The target was a DUF3253 domain-containing protein from Alphaproteobacteria.

Target sequence: MSETIEDLVFRLASERGLGKTICPTEAAKAAAEQRGEEDWHGRLSDVRAAAVRLARRGKLAVYRKGKPVDPNNFKGIYRIGLPAPDAADETEPEAEAVITDAERSDGGDD

Starting antibody Fv, with the heavy and light chains each numbered sequentially: VH: QVQLQESGPGLVKPSQTLSLTCSFSGFSLNKYYVGVGWIRQPSGKGLEWLAHIYYGDDTDYNPSLKSRLTISKDTSKNQVSLKITSVTAADTAVYFCAHRNGLRLRKEYWGQGTLVTVSS VL: DIQMTQSTSSLSASVGDRVTITCRASQSIYKHLNWYQQKPGKAVKLLIYYASYLASGVPSRFSGSGSGTDYTLTISSLQQEDFATYFCQQFSFIPVTFGQGTKLEIK

Computed backbone of the complex, before any changes:
């Protein structure tokens, strides 16, 4: 009885704990290992989809540069973790919405 | 400022469909971290979670009841609805709706509940 | 399904007492546990979220602790308004499940 990728991502992020994150690569490697697969790269898209579903339900958050972002509209390097319990009531997650090329310098972690 | 209020039929006959509405203010279901759920409590018994609806019509159902449940929303009216088909006396309960903000878990609000009795 | 067990269904106490209510999960829930207060005729009120964080507007005499499968709610000095039913909820896994409740009664 194998663990779903969504359950795996939730478990790994939860085991890491509040205030910490996991990277998609470590989740993809774990998913491939559970399935006897040598190549984990094919699991990166499954991990991303799982992280998005969990974030839409408020169970986890997608982070870029240490801040939660809209899971429906983000690009580039991201991490996955538990939502911050003390987030300010008026703070909105940082938007990764479409911006002009001149304004995209913020999104260039890589 | 968040408020939720349940409304329902009060009395429903066995085998019919129970329809409930949660009317709310002070939040929007168009935020990815916001959900509304339904919970019920039969008289003298514990709480039973029924369903949640989230952004973009994402839904979760209690697996034991999933074949009988439909949760939906009307974001323009700030309403969430629950339907339970083929009701029996076991569906007699107080029904609550509740708001959850996944980024601000310190704030969660419940309605006061509405009693639904299933009886001939 | 994750079973949430509150081993005490009813507890008698006096104003000023320190009260502890326990909740045990059938498997690890990673602190995805809330505590709620229910009074007849009133909306259910969130007290504690993520096992140990105080919800907005809740007096500091309420506290929560625990990890893994074992969680507690503590009221450090019981007040008249604290007589109610208290229940825990796990939201780690579907279905979301609740403890059966602990009714706190005046002695």
């Amino acid at each position: 009885m194998s663990e779903t990728i969504e359950d795996l991502v939730f478990r790994l992020a939860s085991e890491r704990g509040l205030g910490k994150t996991i990277c998609p690569t470590e989740a993809a490697k774990a998913a491939a290992e559970q399935r006897g697969e040598e190549d984990w790269h094919g699991r990166l898209s499954d991990v991303r989809a799982a992280a998005v579903r969990l974030a839409r339900r408020g169970k986890l958050a997608v982070y870029r540069k240490g801040k939660p972002v809209d899971p429906n509209n983000f690009k580039g390097i991201y991490r996955i973790g538990l939502p911050a319990p003390d987030a300010a009531d008026e703070t909105e997650p940082e938007a990764e919405a479409v911006i002009t090329d001149a304004e995209r310098s913020d999104g260039g972690d890589d | 400022q968040v408020q939720l209020q349940e409304s329902g039929p009060g009395l429903v006959k066995p085998s019919q469909t129970l329809s409930l509405t949660c009317s709310f203010s002070g939040f929007s279901l168009n935020k990815y971290y916001v959900g509304v759920g339904w919970i019920r409590q039969p008289s003298g018994k514990g709480l039973e979670w029924l369903a949640h609806i989230y952004y973009g019509d994402d839904t979760d159902y209690n697996p034991s009841l999933k074949s009988r449940l439909t949760i939906s929303k009307d974001t323009s009216k700030n309403q969430v609805s629950l339907k339970i088909t083929s009701v029996t006396a076991a569906d007699t309960a107080v029904y609550f709706c509740a708001h959850r903000n996944g980024l601000r878990l310190r704030k969660e609000y419940w309605g006061q509940g509405t009693l639904v009795t299933v009886s001939s | 399904d994750i079973q949430m067990t509150q081993s005490t269904s009813s507890l008698s106490a006096s104003v000023g007492d320190r009260v502890t209510i326990t909740c045990r999960a059938s498997q690890s829930i990673y602190k995805h546990l809330n505590w709620y207060q229910q009074k007849p005729g009133k909306a259910v009120k969130l007290l504690i979220y993520y096992a140990s964080y105080l919800a907005s507007g809740v007096p500091s005499r309420f506290s929560g602790s625990g990890s893994g499968t074992d969680y507690t709610l503590t009221i450090s000095s019981l007040q008249q308004e604290d007589f109610a039913t208290y229940f825990c909820q796990q939201f780690s896994f579907i279905p979301v499940t609740f403890g059966q409740g602990t009714k706190l009664e005046i002695k």

All structures were modelled, and their effects on binding were computed rather than measured.

## Trial 1: heavy R104Y

The first substitution was R to Y at position 104, in heavy CDR3, where the arginine hydrogen-bonded to the backbone of target A88. Predicted binding was essentially unchanged, so the starting design remained the baseline, the best design so far. The tyrosine lay against target D89 and T91 and bonded to the T91 backbone, apparently trading one modest contact for another.

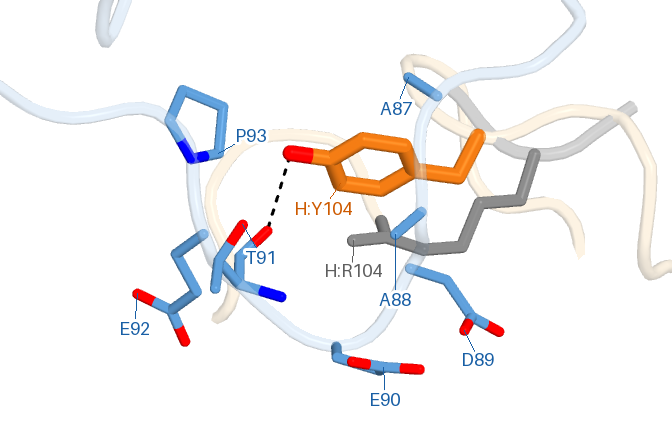
Heavy R104Y near target A88, D89 and T91, with the old side chain gray, the new one orange and target residues blue. Throughout, dashed lines are the polar contacts of just the one model drawn; some don't hold up in repeat predictions, and the text doesn't count them.

## Trial 2: heavy Y32V

Y to V at position 32, in heavy CDR1, removed a ring that rested on target D70 and P71. The variant was predicted to bind about as well as the baseline. Valine kept P71, lost D70 and picked up target P93, suggesting that a smaller nonpolar group could serve here.

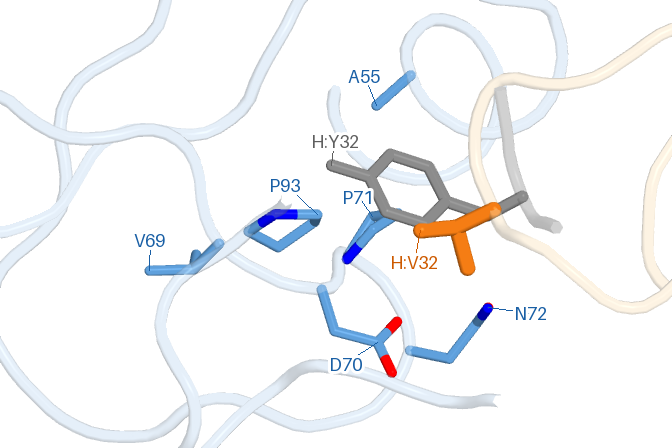
Heavy Y32V with target D70, P71 and P93.

## Trial 3: light I94E

In light CDR3, I to E at position 94 replaced a side chain that only grazed target K59. Predicted binding held steady. The glutamate formed a salt bridge with K59, while the one between heavy K107 and target D89 disappeared. The two may have offset each other, or both may have been worth little.

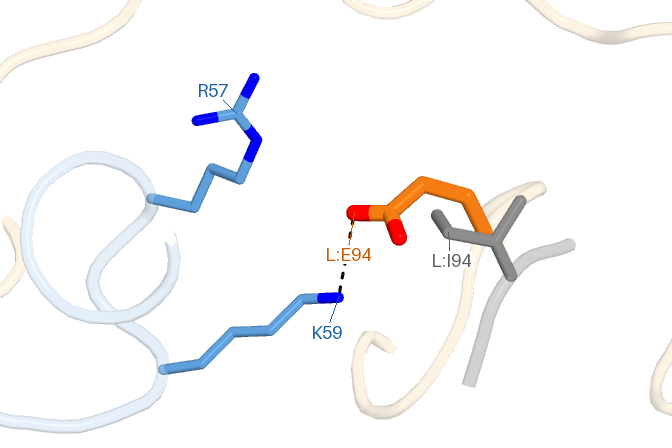
Light I94E beside target R57 and K59.

## Trial 4: light Y53W

Y to W at position 53 enlarged a light CDR2 ring that contacted target L18 and P85. This made no real difference to predicted binding. The pose shifted, and tryptophan retained P85 but not L18. New contacts elsewhere, including a salt bridge from heavy D58 to target R53, brought no net benefit.

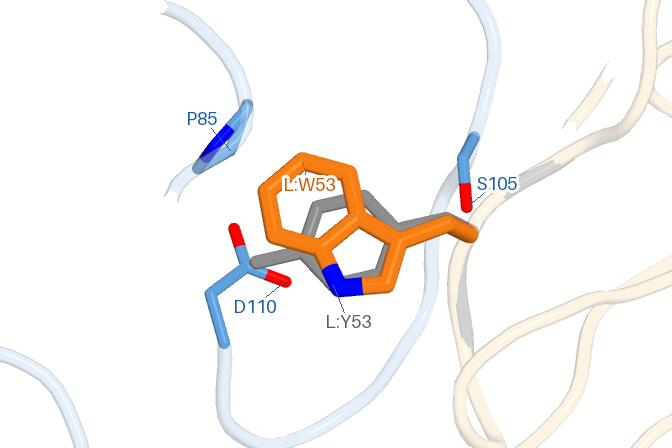
Light Y53W near target P85, with the old binder overlaid on the new pose.

## Trial 5: heavy Y55I

The tyrosine replaced by Y to I at position 55, in heavy CDR2, leaned on target N72. Predicted binding stayed level with the baseline. Isoleucine merely brushed target R56, and heavy R106 gained contact with target D89. The packing against N72 was probably dispensable.

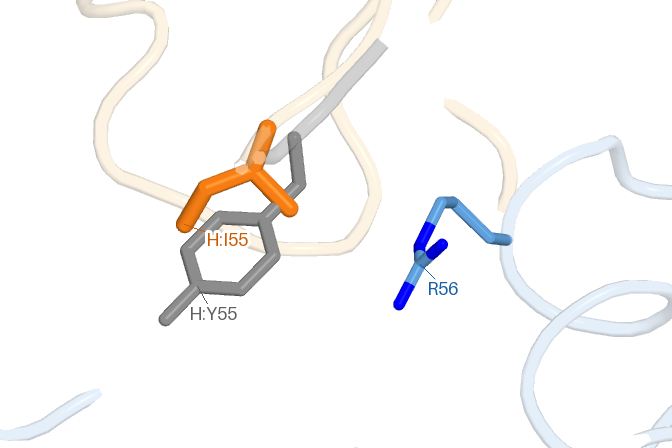
Heavy Y55I near target R56, with the old binder overlaid on the new pose.

## Trial 6: heavy R104H

R to H at position 104 of the heavy chain removed the arginine that bonded to the target A88 backbone. Computed binding was neither stronger nor weaker. Histidine settled against target E92, which also accepted a hydrogen bond from heavy N101, and heavy K107 lost its salt bridge. This acidic stretch of the target seemed to accommodate quite different side chains.

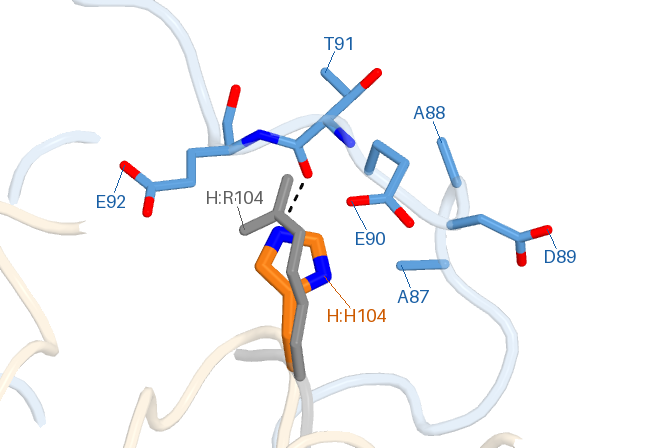
Heavy R104H along target residues A87 to E92.

## Trial 7: heavy G102Q

G to Q at position 102 added a side chain in heavy CDR3, where glycine had scant contact with target G58 and P83. The prediction showed little change in binding. Glutamine packed against both and hydrogen-bonded to the G58 backbone. The cost of ordering a flexible side chain, or the loss of the heavy K107 salt bridge, may have absorbed any gain.

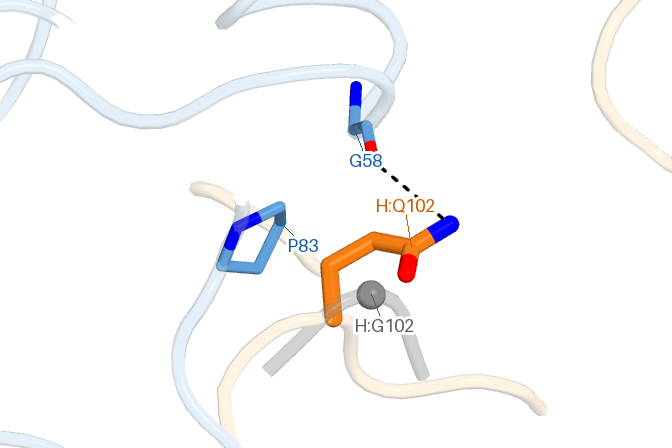
Heavy G102Q with target G58 and P83.

## Trial 8: light Y30E

Y to E at position 30, in light CDR1, replaced a ring lying across R11, S14 and E15 on a target helix. Predicted binding was weaker, and the substitution was dropped. The pose moved, and glutamate touched only S14. It probably could not cover the helix as the broad ring had, and its charge may have been unwelcome near E15.

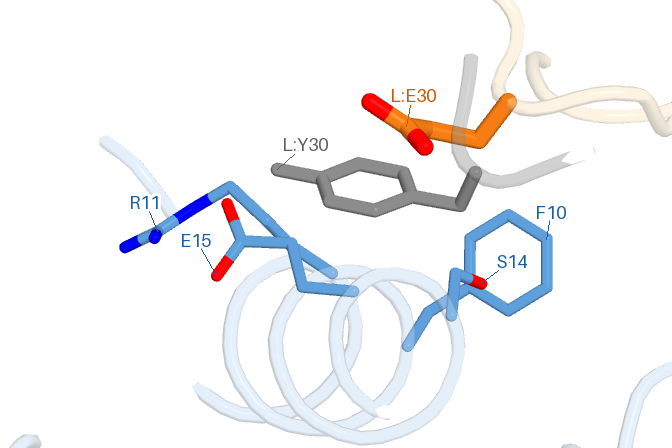
Light Y30E facing target F10, R11, S14 and E15.

## Trial 9: heavy T59D

In heavy CDR2, T to D at position 59 altered a residue in only marginal contact with target R57. Binding was predicted to be much the same. Aspartate stayed just as marginal and formed no salt bridge, suggesting that a nearby opposite charge offers little unless the side chains can meet.

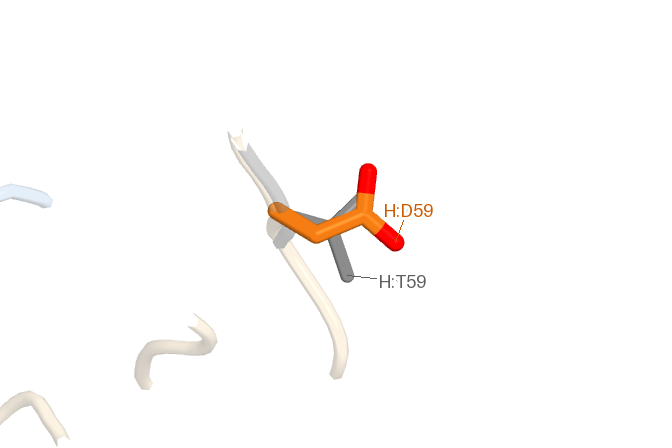
Heavy T59D, with no target residue close enough to be drawn.

## Trial 10: heavy Y33A

Y to A at position 33 trimmed a heavy CDR1 tyrosine that had no consistent contact with the target. Predicted binding became stronger, and this variant became the baseline. In a shifted pose, the alanine backbone hydrogen-bonded to the backbone of target R56. The heavy T59 backbone also bonded to target R57, and heavy D60 packed against that arginine. The bulky ring had likely kept these loops from seating closely.

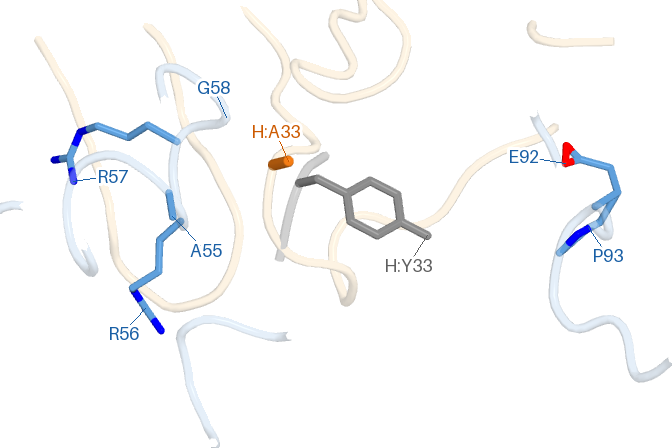
Heavy Y33A near target A55, R56, R57 and G58.

## Trial 11: heavy Y54N

On the baseline now carrying heavy A33, Y to N at position 54 replaced a heavy CDR2 ring pressed against target R57. Predicted binding was far weaker, so the tyrosine stayed. Asparagine bonded to the backbone of target R56, but the pose changed, and heavy A33 and Y55 lost their backbone bonds to that residue. An aromatic face suits the flat, charged end of arginine, and new hydrogen bonds apparently could not replace that support.

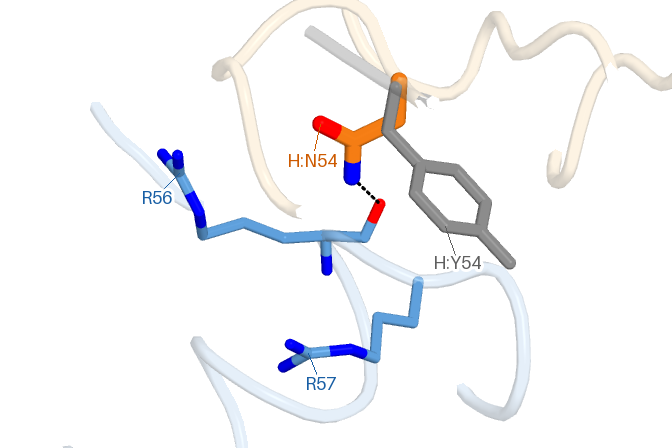
Heavy Y54N with target R56 and R57, the old binder overlaid on the new pose.

## Trial 12: light Y53H

Y to H at position 53 of the light chain shrank the ring that sat on target L18 and P85. The variant roughly matched the baseline in predicted binding. Histidine kept only P85, and as the pose adjusted, light H32 bonded to target S14 while heavy T59 lost its bond to target R57. With tyrosine, tryptophan and histidine all tolerated, a ring against P85 seemed sufficient.

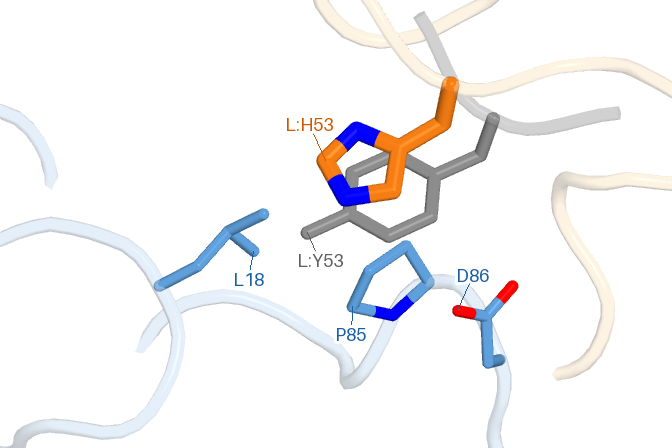
Light Y53H with target L18, P85 and D86.

## Trial 13: heavy Y55G

Y to G at position 55 removed a heavy-chain side chain that now touched target R56 and N72, at a residue whose backbone also bonded to R56. Predicted binding hardly moved. Glycine made no lasting contact, while heavy D58 gained packing against R56. As with isoleucine, the result implied that this ring contributed little.

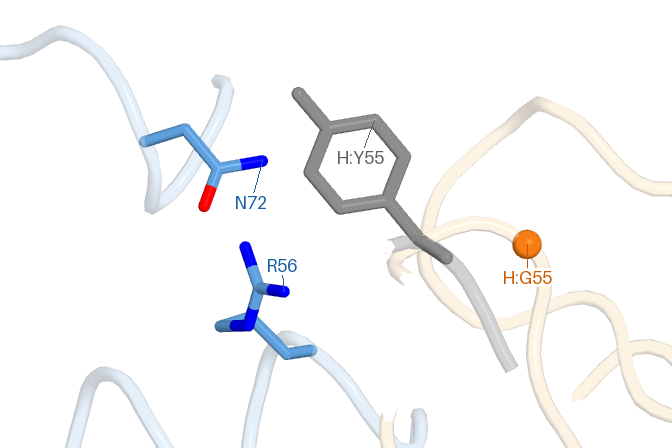
Heavy Y55G near target R56 and N72.

## Trial 14: heavy D58K

D to K at position 58 reversed the charge of a heavy CDR2 residue that formed salt bridges with target R56 and R57. The result was much weaker predicted binding, and the aspartate was retained. Lysine placed a positive charge near R56, the pose shifted, and heavy Y55 and T59 lost their backbone bonds to the arginines. Turning attraction into repulsion was the likely cause.

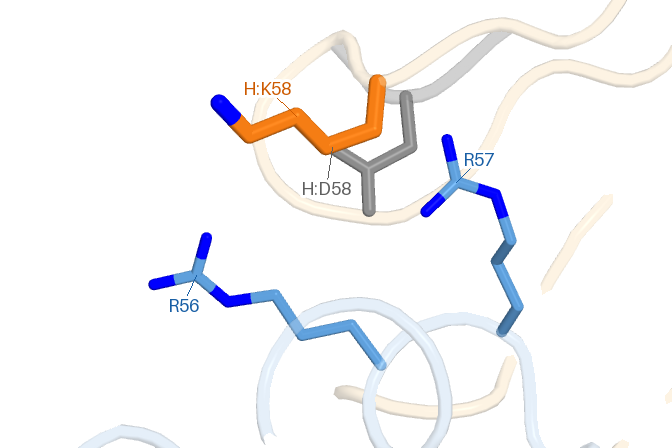
Heavy D58K beside target R56 and R57.

## Trial 15: light S92Y

In light CDR3, S to Y at position 92 replaced a serine that touched target F10 and bonded through its backbone to target K59. The variant was predicted to bind more strongly and became the baseline. In a shifted pose, tyrosine packed against F10, light H32 left that residue, and the backbone bond to K59 was lost. Heavy D60 gained a salt bridge with K59. A larger aromatic surface against phenylalanine plausibly helped, though the new charge pair may also have contributed.

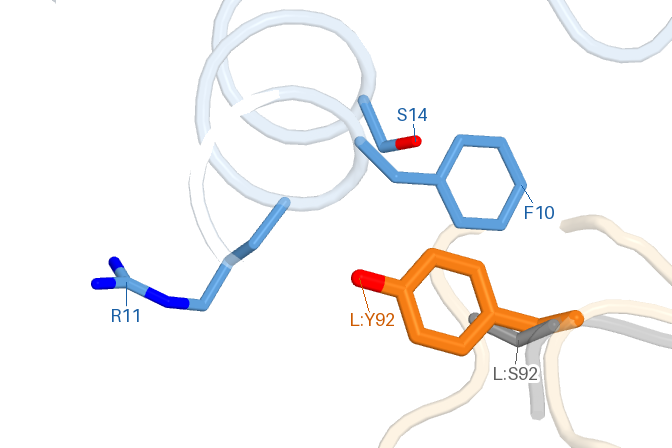
Light S92Y facing target F10, R11 and S14.

## Trial 16: heavy L103D

With heavy A33 and light Y92 in place, L to D at position 103 changed a heavy CDR3 leucine that skimmed target A61, P83, A84 and A87. No clear change in predicted binding followed. Aspartate made only faint contact with P83 and A84, so the position was probably too loosely engaged for its chemistry to matter much.

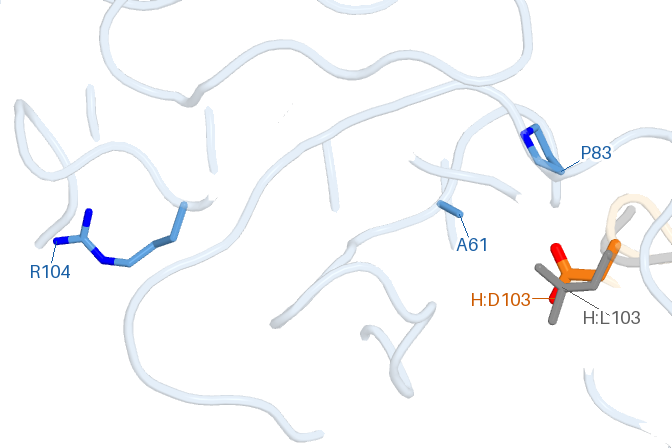
Heavy L103D near target A61 and P83.

## Trial 17: heavy R104K

R to K at position 104 of the heavy chain exchanged an arginine that by now scarcely reached target A88. Computed binding remained comparable to the baseline. The pose shifted and lysine lay against target D89 and E92. Like tyrosine and histidine, it found other neighbors without benefit, suggesting that this position was no anchor.

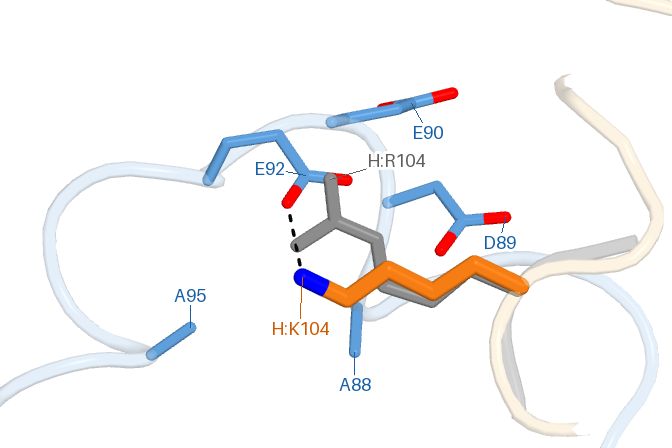
Heavy R104K with target A88, D89 and E92.

## Trial 18: heavy Y55D

Y to D at position 55 of the heavy chain put an acid in place of a ring resting on target R56. Predicted binding was about the same, and the baseline stood. Aspartate made a salt bridge and a backbone hydrogen bond to R56, but heavy D60 lost its bridge to target K59. This may have been an even exchange at an already permissive position.

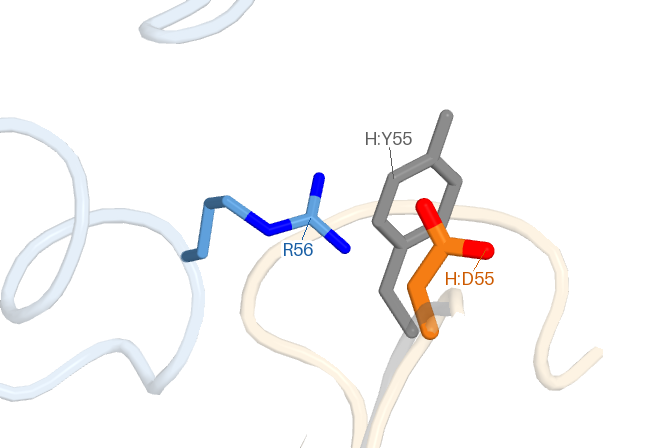
Heavy Y55D beside target R56, with the old binder overlaid on the new pose.

## The final design and what the predictions favored

The best design carried Y to A at heavy position 33 and S to Y at light position 92. Its predicted binding was far stronger than that of the start, and its interface was modelled with confidence.

Final sequence: VH: QVQLQESGPGLVKPSQTLSLTCSFSGFSLNKYAVGVGWIRQPSGKGLEWLAHIYYGDDTDYNPSLKSRLTISKDTSKNQVSLKITSVTAADTAVYFCAHRNGLRLRKEYWGQGTLVTVSS VL: DIQMTQSTSSLSASVGDRVTITCRASQSIYKHLNWYQQKPGKAVKLLIYYASYLASGVPSRFSGSGSGTDYTLTISSLQQEDFATYFCQQFYFIPVTFGQGTKLEIK

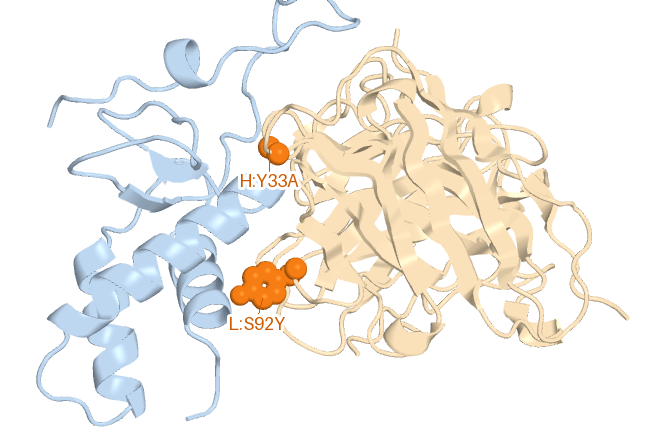
The final complex, with the target pale blue, the binder pale orange and side chains that differ from the start as orange spheres.

The predictions favored a close fit around target R56 and R57. That meant an aromatic ring at heavy 54, an acid at heavy 58, and a small residue at heavy 33, which appeared to let the backbones meet. Heavy D60 added salt bridges to target R57 and K59, though it was never varied. On the target helix spanning F10 to E15, the predictions favored broad aromatic side chains at light 30 and 92. Light Y49, Y50 and Y53 covered the target's L18 and P85, with other rings accepted at 53.

Heavy 32, 55, 59 and 102 to 104, along with light 94, tolerated the substitutions tried but gained nothing, even from new hydrogen bonds or salt bridges. The changes to avoid, by these predictions, were a positive charge at heavy 58, a bulky ring at heavy 33, and a smaller polar or acidic side chain in place of the ring at heavy 54 or light 30.